# An antibody against a HicB-like antitoxin, one side chain at a time

The surface we set out from combined a helix bearing greasy and acidic side chains, a neighbouring strand, and loops rich in acidic residues. It belonged to a HicB-like antitoxin from Exiguobacterium, and the binder covering it was an antibody Fv, a pair of heavy and light variable domains.

Here is the target: MQKFKYYAVITPDLEDGGFLVRFPDLENVYTEGETLLESVKHAEEVLESMLEVMIDYNDEFSPPSPVSEITIAEGESLVAVEVNVTPKGTTGDFRR

And here is the starting antibody: VH: EVQLQESGPSLVKPSQTLSLTCSVTGDSIYSGFWSWIRKFPGNKLEYMGYILKSGLTLYHPSLKSRISITRDTSKNQHYLQLSSVTTEDTATYYCANKLFNYWGEGTLVTVSA VL: DIVLTQSPATLSVTPGDSVSLSCRASQSVGSHLHWYQQKSHESPRLLIKYASKLESGIPSRFSGSGSGTDFTLSINSVETEDFGMYFCQQPNTAHATFGGGTKLEIK

Backbone model:
């Protein structure tokens, strides 16, 4: 089991309501939620799942940026998201 | 090895619901980030959306009002439903994993009066 | 939305020729650009991930280059099994975008 912590940016969806979620360091990781709190929960779920897939298939991914390097627009929220990932078919595997 | 296979009706009438099943063999659903993609006549590919092992979905905004992706982990299957279809929904439908290195064989669905 | 434009639409070549296929994005996608081959009546097959990383099992005559908005798939000495459609794809939005494809056909 490995711990990962990434910042998510949560943007209100002014057209359809709700919120859009992106990860500045993981450009292929997206989700949405109806409320801000739901969006944080969904951010945890999608981050865990995408990291699991990338680790299981030995893909590379960017390390998290410091918060000072992340730029957000007015109205956006920045949220730290921490997840635990246990890769399929591995047990305490730091050998990767 | 992971293998995916789409199944369902090849002909659907306008205004009906298109329903497809993706059957997954191997250990793929455990690492579960599964997608549906369609290929229109003229070779245009469209990403339709995904479902996670947790059940969380995300849909293409243009399909959001008509699409449903669900799963049954006990059967190792994912399902696509697309309601209120028109002839513009005629396409070959594929299921694939998120990295797109495992694709199903594809199934042609024709929407015709 | 990010638009991927592939050129040329069709490329006619003789086996043994070396070729380059272009994919241009309407906005920067960094290195998040994948290339797929699709032969007639087959599923798409991942060739290159992250612009330049060759997928396991893909022949070394395939290579990818580029970043930002301009990307190239190269095939050194085309073999008869290489004819078919080639698509680029960016996975960075909720509706991942595919290019319109390039058909590689025998002259």
């Amino acid at each position: 089991m490995q711990k990962f912590k990434y910042y998510a940016v949560i943007t209100p969806d002014l057209e359809d309501g709700g919120f859009l979620v992106r990860f500045p360091d993981l450009e292929n990781v997206y989700t949405e939620g109806e409320t801000l709190l739901e969006s944080v929960k969904h951010a945890e779920e999608v981050l865990e799942s995408m990291l699991e897939v990338m680790i299981d298939y030995n893909d590379e991914f960017s390390p998290p940026s410091p918060v000072s390097e992340i730029t957000i627009a007015e109205g956006e929220s920045l949220v730290a998201v921490e997840v635990n990932v246990t890769p399929k078919g591995t047990t305490g595997d730091f050998r990767r | 090895e992971v293998q995916l296979q789409e199944s369902g009706p090849s002909l659907v009438k306008p205004s009906q619901t298109l329903s497809l099943t993706c059957s997954v063999t191997g250990d793929s659903i455990y690492s579960g980030f599964w997608s549906w993609i369609r290929k229109f006549p003229g070779n245009k590919l469209e990403y339709m959306g995904y479902i996670l092992k947790s059940g969380l979905t995300l849909y293409h905004p243009s399909l959001k009002s008509r699409i449903s992706i669900t799963r049954d982990t006990s059967k190792n299957q994912h399902y696509l439903q697309l309601s209120s279809v028109t002839t513009e929904d005629t396409a070959t439908y594929y299921c694939a994993n998120k990295l797109f290195n495992y694709w199903g064989e594809g199934t042609l669905v024709t929407v015709s009066a | 939305d990010i638009v991927l434009t592939q050129s040329p639409a069709t490329l006619s070549v003789t086996p043994g020729d070396s070729v380059s296929l272009s994919c241009r994005a309407s906005q920067s996608v960094g290195s998040h650009l994948h290339w797929y081959q699709q032969k007639s009546h087959e599923s798409p097959r991942l060739l290159i991930k992250y612009a330049s990383k060759l997928e396991s099992g893909i022949p070394s005559r395939f290579s990818g280059s580029g970043s930002g908005t301009d990307f190239t798939l190269s095939i050194n000495s085309v073999e008869t099994e290489d004819f078919g459609m080639y698509f680029c794809q960016q996975p960075n939005t909720a509706h991942a975008t595919f290019g319109g494809g390039t058909k590689l056909e025998i002259k």

Residues are numbered sequentially along each chain, without an antibody numbering scheme. Every structure and outcome here was computed from models of the interface, and none was measured. Each variant carried one swap and was compared with the working design, the best one up to that point.

## 1. Heavy Leu56 to Phe

Heavy Leu56, in CDR-H2, lay against His42 and Glu45 on the target's helix. With Phe there, the predicted association was strongly disfavored relative to the working design.

The complex could not be modelled reliably, leaving no new contacts to inspect. Perhaps a rigid ring was too large for the space beside the helix. Leu stayed.

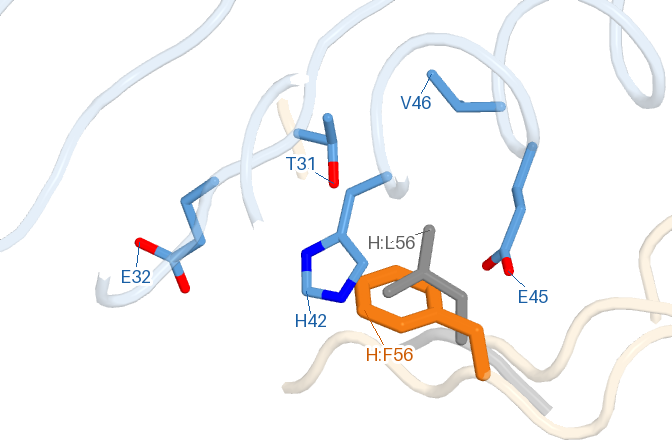
Heavy Leu56 to Phe near target His42, Glu45 and Val46, with the old side chain gray, the new one orange and target residues blue. These views use one predicted model apiece and draw its polar contacts as dashes; the text counts only contacts that most of the models share.

## 2. Heavy Tyr30 to Gly

Heavy Tyr30, in CDR-H1, only grazed the target's Glu52. Swapping it for Gly was expected to leave affinity intact.

Gly made no lasting contact, which suggested that the ring had contributed little. A tie did not replace the working design, so Tyr remained.

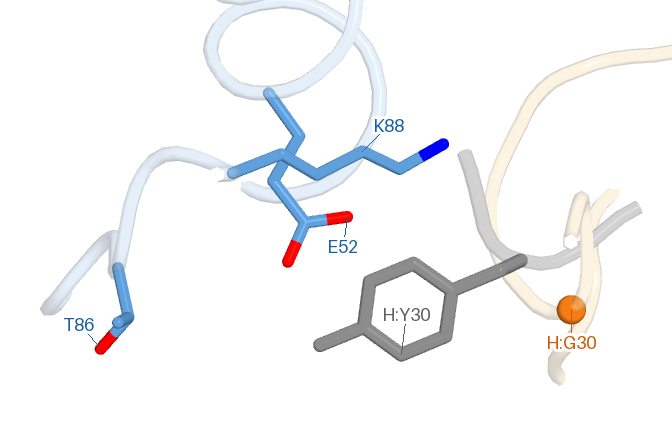
Heavy Tyr30 to Gly, with target Glu52, Thr86 and Lys88.

## 3. Heavy Tyr30 to Glu

Next, the same Tyr at the fringe of target Glu52 became an acid. This variant kept its predicted affinity and was set aside.

The new Glu found no steady partner. Nearby, heavy Lys53 gained a salt bridge to target Glu48, and heavy Ser54 settled against target Glu45 as heavy Leu56 left it, with no apparent net benefit.

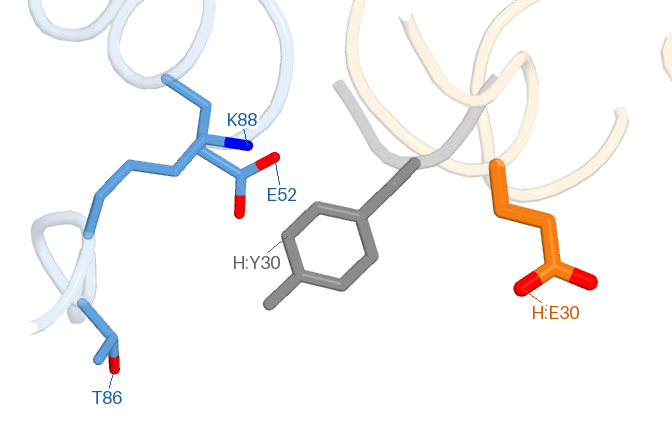
Heavy Tyr30 to Glu, shown beside target Glu52, Thr86 and Lys88.

## 4. Heavy Tyr30 to Ala

Here a methyl group replaced the ring that had brushed target Glu52. Benchmarked against the working design, the variant ranked about equally for predicted binding, and Tyr again stayed.

Ala held no contact, and its neighbours shifted just as they had with Glu, so that shift did not need the charge. The position appeared to lie outside the important part of the interface.

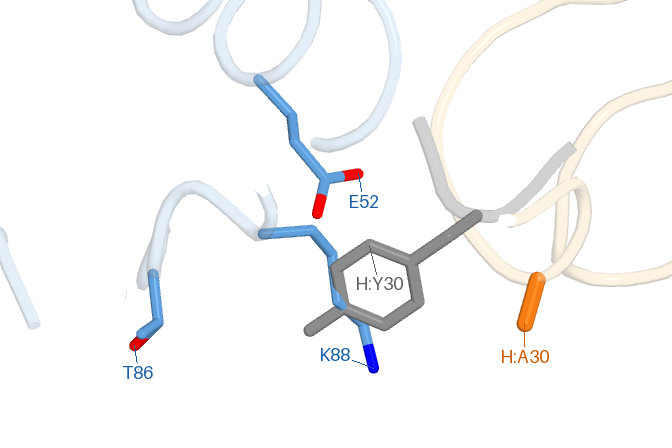
Heavy Tyr30 to Ala, with Glu52, Thr86 and Lys88 of the target.

## 5. Light Asn92 to Tyr

Over in CDR-L3, light Asn92 hydrogen-bonded through its backbone to the target's Tyr30. With Tyr in its place, modelled engagement of the target intensified, and this became the working design.

The new side chain rested on target Arg22 and Pro24 and hydrogen-bonded to the arginine. Further hydrogen bonds appeared from heavy Tyr50 to target Thr31, from the light Tyr50 backbone to target Glu27, and between the backbones of light Pro91 and target Asn28. Heavy Lys53 lost its salt bridge to target Glu52, and light Pro91 its packing against Asn28. Aromatic rings sit well against proline and arginine, so this one probably anchored the loop and helped its neighbours align.

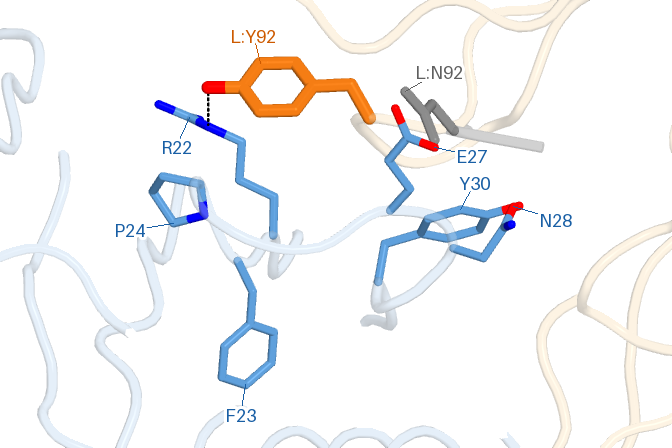
Light Asn92 to Tyr among target Arg22, Pro24, Glu27, Asn28 and Tyr30.

## 6. Heavy Phe33 to Tyr

Heavy Phe33, in CDR-H1, leaned on Met50 of the target's helix. On this prediction, adding a hydroxyl would make binding essentially no different.

Tyr kept the Met50 contact and hydrogen-bonded to the backbone of target Asn28. A hydroxyl must shed water to make such a bond, which may have cancelled the benefit. Phe was retained.

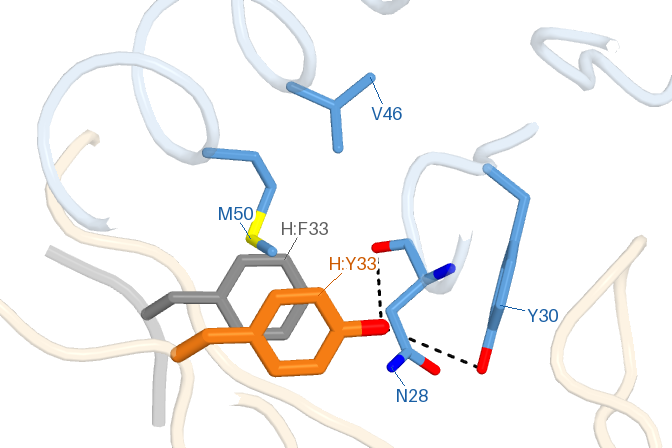
Heavy Phe33 to Tyr, with target Asn28, Tyr30, Val46 and Met50.

## 7. Heavy Lys98 to Asn

Heavy Lys98, in CDR-H3, also lay against target Met50. For the binder carrying Asn there, the computed association was favored over the working design, and the swap was carried forward.

Asn gave up the Met50 contact, while its backbone hydrogen-bonded to target Asn28. Lys had held a charge beside a greasy residue with no salt bridge to compensate. A shorter, neutral side chain plausibly removed that cost and let the loop settle.

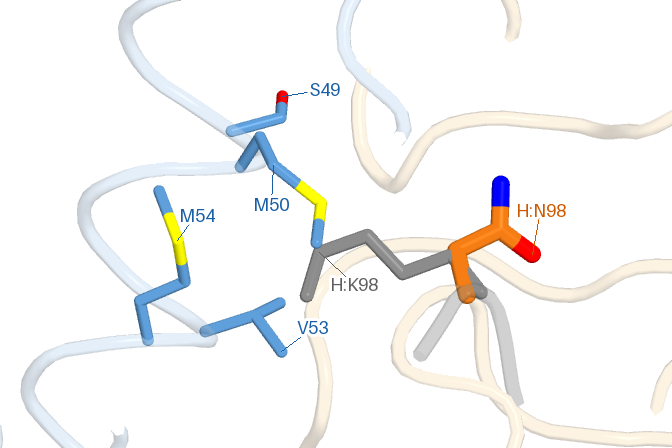
Heavy Lys98 to Asn, facing target Ser49, Met50, Val53 and Met54.

## 8. Heavy Phe33 to Tyr

With heavy Asn98 in place, heavy Phe33 contacted target Ser49 and Met50. Tyr in this new setting was expected to leave affinity about where it was.

It again bonded to the backbone of target Asn28, and it touched Asn28, Val46 and Met50 while losing Ser49. Either ring seemed to serve this patch, so Phe stayed.

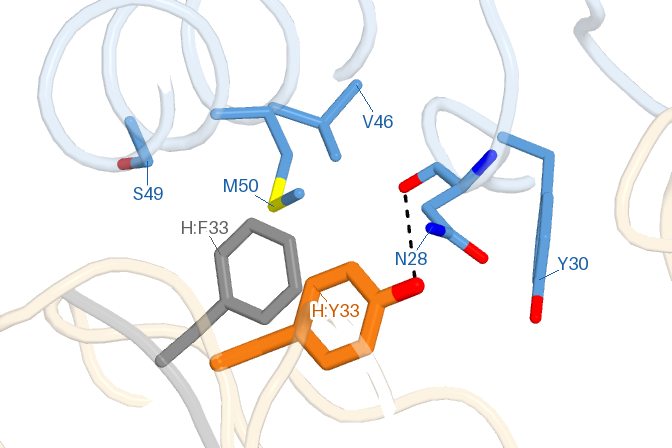
Heavy Phe33 to Tyr, with target Asn28, Tyr30, Val46, Ser49 and Met50.

## 9. Heavy Leu99 to Trp

Heavy Leu99, in CDR-H3, nestled among the target's Met50, Val53, Tyr57 and Asp59. The Trp variant lost predicted affinity and was dropped.

Trp kept Met50, reached Asn28 and Met54, and hydrogen-bonded to Asp59, but it left Val53 and Tyr57. Heavy Val2 and Tyr102 also came away from target Tyr57, and heavy Phe33 replaced heavy Phe100 against target Asn28. The bulky indole probably disturbed the fit around Tyr57 by more than its new contacts repaid.

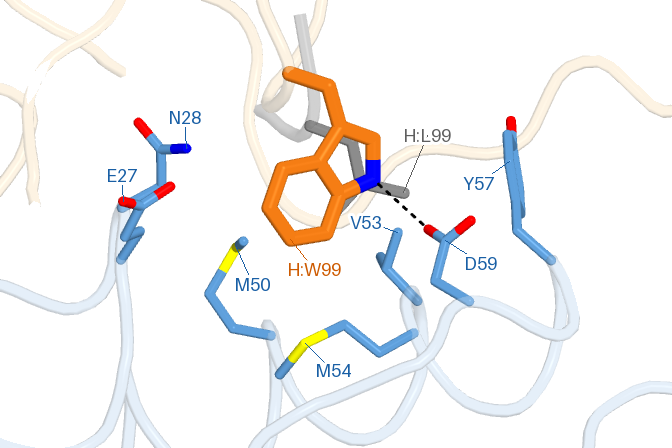
Heavy Leu99 to Trp amid target Asn28, Met50, Val53, Met54, Tyr57 and Asp59.

## 10. Light Ala94 to Glu

Light Ala94, in CDR-L3, touched Tyr30 on the target's strand. The Glu variant ranked level with the working design for predicted binding and was not kept.

The longer side chain contacted target Leu20 instead and formed no salt bridge. It looked like an even trade of one modest contact for another.

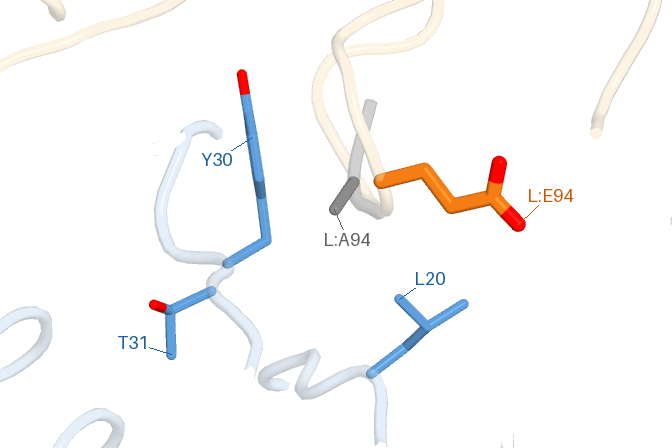
Light Ala94 to Glu, near target Leu20, Tyr30 and Thr31.

## 11. Light Lys53 to Ser

Light Lys53, in CDR-L2, lay along target Glu60 and formed a salt bridge with it. With Ser, modelled engagement persisted much as before, so Lys stayed.

Ser had no steady target contact, while light His34 gained packing against target Glu27. Salt bridges open to water often add little, and this may have been such a case.

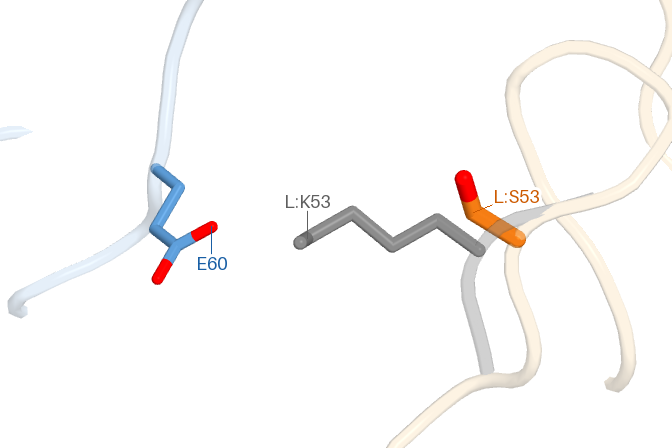
Light Lys53 to Ser, opposite target Glu60.

## 12. Light His32 to Phe

Light His32, in CDR-L1, sat against target Glu27 and hydrogen-bonded both to it and to the backbone of target Pro24. On this prediction, Phe would make binding weaker, and His was retained.

Phe spread along the target's loop from Pro24 to Glu27 but could make no side-chain hydrogen bonds. The light Tyr50 backbone lost its bond to Glu27 too, and heavy Leu99 and light Glu55 parted from target Asp59. This polar loop apparently needed hydrogen-bond partners more than a broad greasy cover.

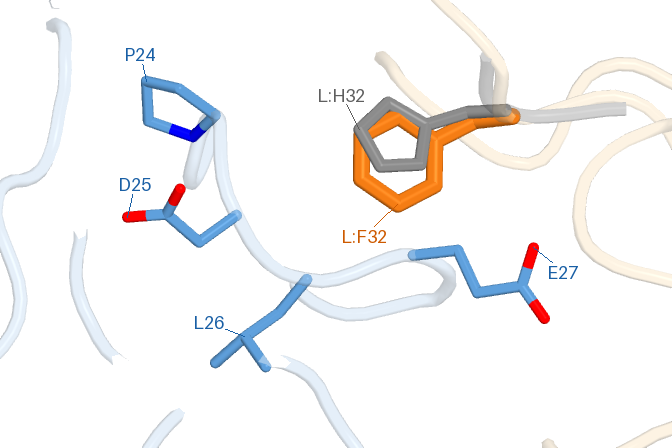
Light His32 to Phe against target Pro24, Asp25, Leu26 and Glu27.

## 13. Heavy Leu58 to Arg

Heavy Leu58, in CDR-H2, lay across the target's strand at Tyr30, Thr31 and Glu32. With Arg, the predicted association was heavily disfavored, and the swap was discarded.

Arg kept Tyr30 and Thr31 but lost Glu32, despite their opposite charges. Heavy Tyr47 met target Tyr30 and light His34 met target Glu27, while light Thr93 left target Arg22. The likely cost was an unpaired charge in a spot suited to a compact hydrophobe.

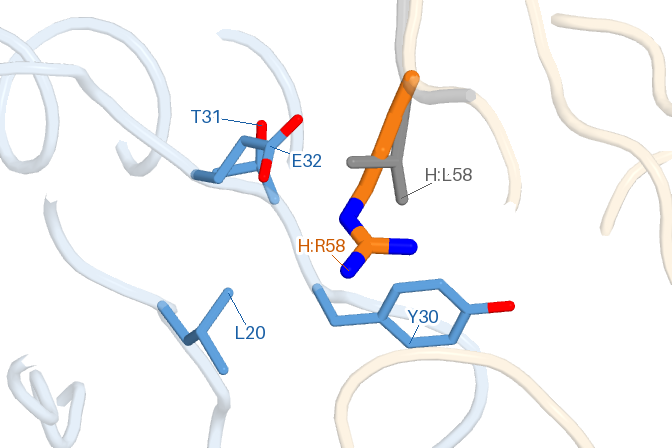
Heavy Leu58 to Arg, with target Leu20, Tyr30, Thr31 and Glu32.

## 14. Light Thr93 to Ile

Light Thr93, in CDR-L3, rested against target Arg22. Swapping it for Ile was expected to leave affinity intact, and Thr stayed.

Ile only skimmed the arginine, while heavy Asn98 gained a hydrogen bond to the backbone of target Asn28. The extra hydrophobic bulk seemed to find nothing useful to cover.

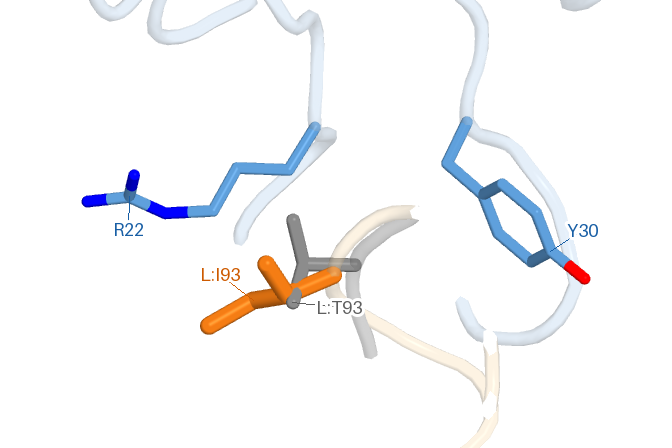
Light Thr93 to Ile, beside target Arg22 and Tyr30.

## 15. Light Tyr92 to Asn

This swap restored the original residue where light Tyr92 had been holding target Arg22 and Pro24. The variant lost a great deal of predicted affinity, so Tyr was kept.

Asn made only glancing contact with target Glu27. Light His32 and Tyr50 lost their hydrogen bonds to Glu27, and light Pro91 lost its backbone bond with target Asn28. That supported the idea that the ring steadied a whole network, even with heavy Asn98 present.

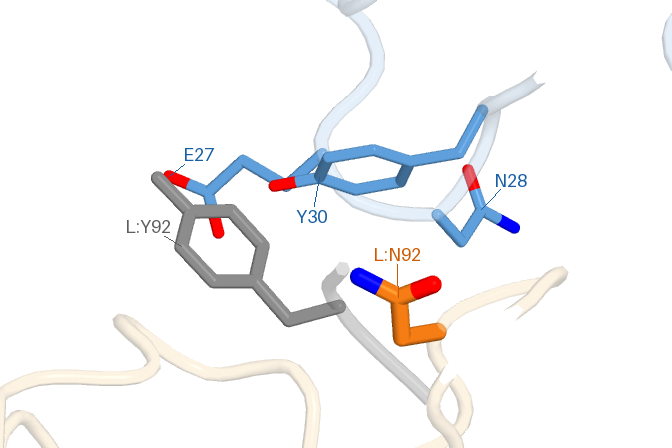
Light Tyr92 to Asn near target Glu27, Asn28 and Tyr30, with the old binder laid onto the new pose.

## 16. Light Ser31 to Asp

Light Ser31, in CDR-L1, was scarcely in contact with target Glu27. Set against the working design, the Asp variant ranked about the same for predicted binding and was not adopted.

Asp remained just as marginal, presumably too far from the target's acid for repulsion to matter.

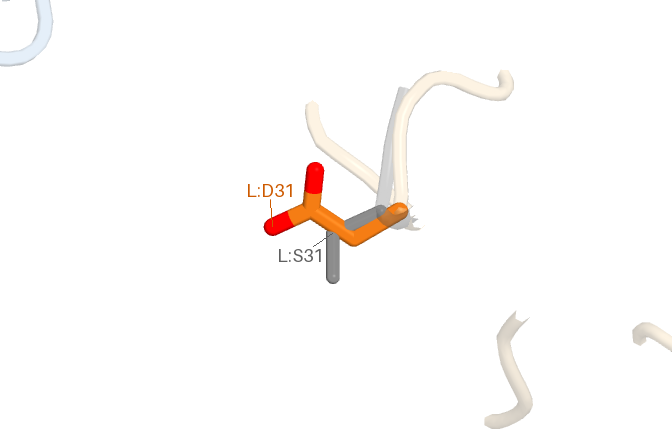
Light Ser31 to Asp, with no target residue close enough to be drawn.

## 17. Heavy Leu99 to Ile

Here heavy Leu99, among target Met50, Val53, Tyr57 and Asp59, became its isomer. Modelled engagement was practically unchanged, and Leu remained.

Ile let go of Met50 but kept the others, including Val53 and Tyr57, which Trp had abandoned. A medium-sized aliphatic side chain appeared to be what this site required.

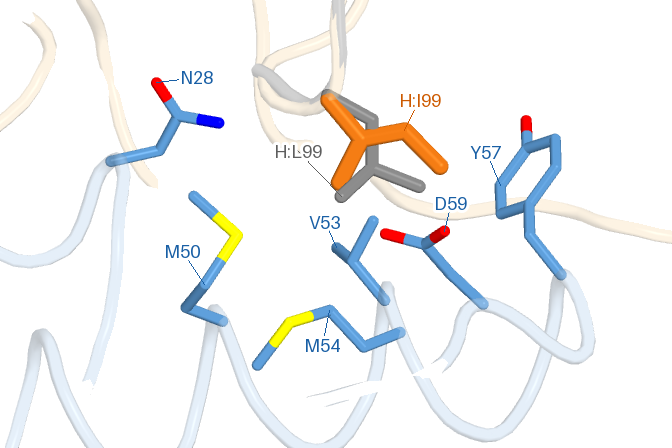
Heavy Leu99 to Ile, with target Asn28, Met50, Val53, Met54, Tyr57 and Asp59.

## The resulting design and what this target wants

The best design overall carried light Asn92 to Tyr and heavy Lys98 to Asn. Its interface was modelled with confidence, and it was predicted to bind far better than the starting antibody.

Here is its sequence: VH: EVQLQESGPSLVKPSQTLSLTCSVTGDSIYSGFWSWIRKFPGNKLEYMGYILKSGLTLYHPSLKSRISITRDTSKNQHYLQLSSVTTEDTATYYCANNLFNYWGEGTLVTVSA VL: DIVLTQSPATLSVTPGDSVSLSCRASQSVGSHLHWYQQKSHESPRLLIKYASKLESGIPSRFSGSGSGTDFTLSINSVETEDFGMYFCQQPYTAHATFGGGTKLEIK

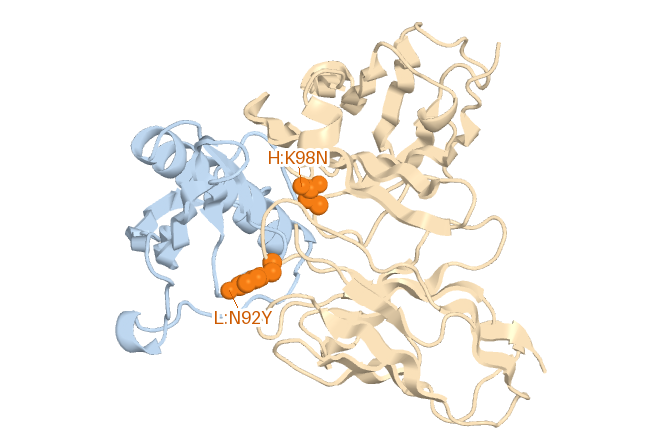
The whole final complex, with the target pale blue, the binder pale orange and the side chains that differ from the start as orange spheres.

On the light chain, the predictions favored Tyr at 92 against target Arg22 and Pro24, and hydrogen-bonding His at 32 for the loop around target Glu27. On the heavy chain, they favored small, neutral Asn at 98 near target Asn28, and Leu or Ile at 99 against target Val53 and Tyr57. They also favored keeping heavy Leu56 on the helix and heavy Leu58 on the strand, with either Phe or Tyr at heavy 33 over target Met50.

Heavy 30 and light 31, 53, 93 and 94 tolerated the swaps tried without a predicted gain. The models argued against bulky rings at heavy 56 and 99, long cationic side chains at heavy 58 and 98, and giving up the hydrogen bonds of light His32 or the ring of light Tyr92. Acidic as this target was, the predictions favored close-fitting hydrophobes and well-placed hydrogen bonds over positive charge alone.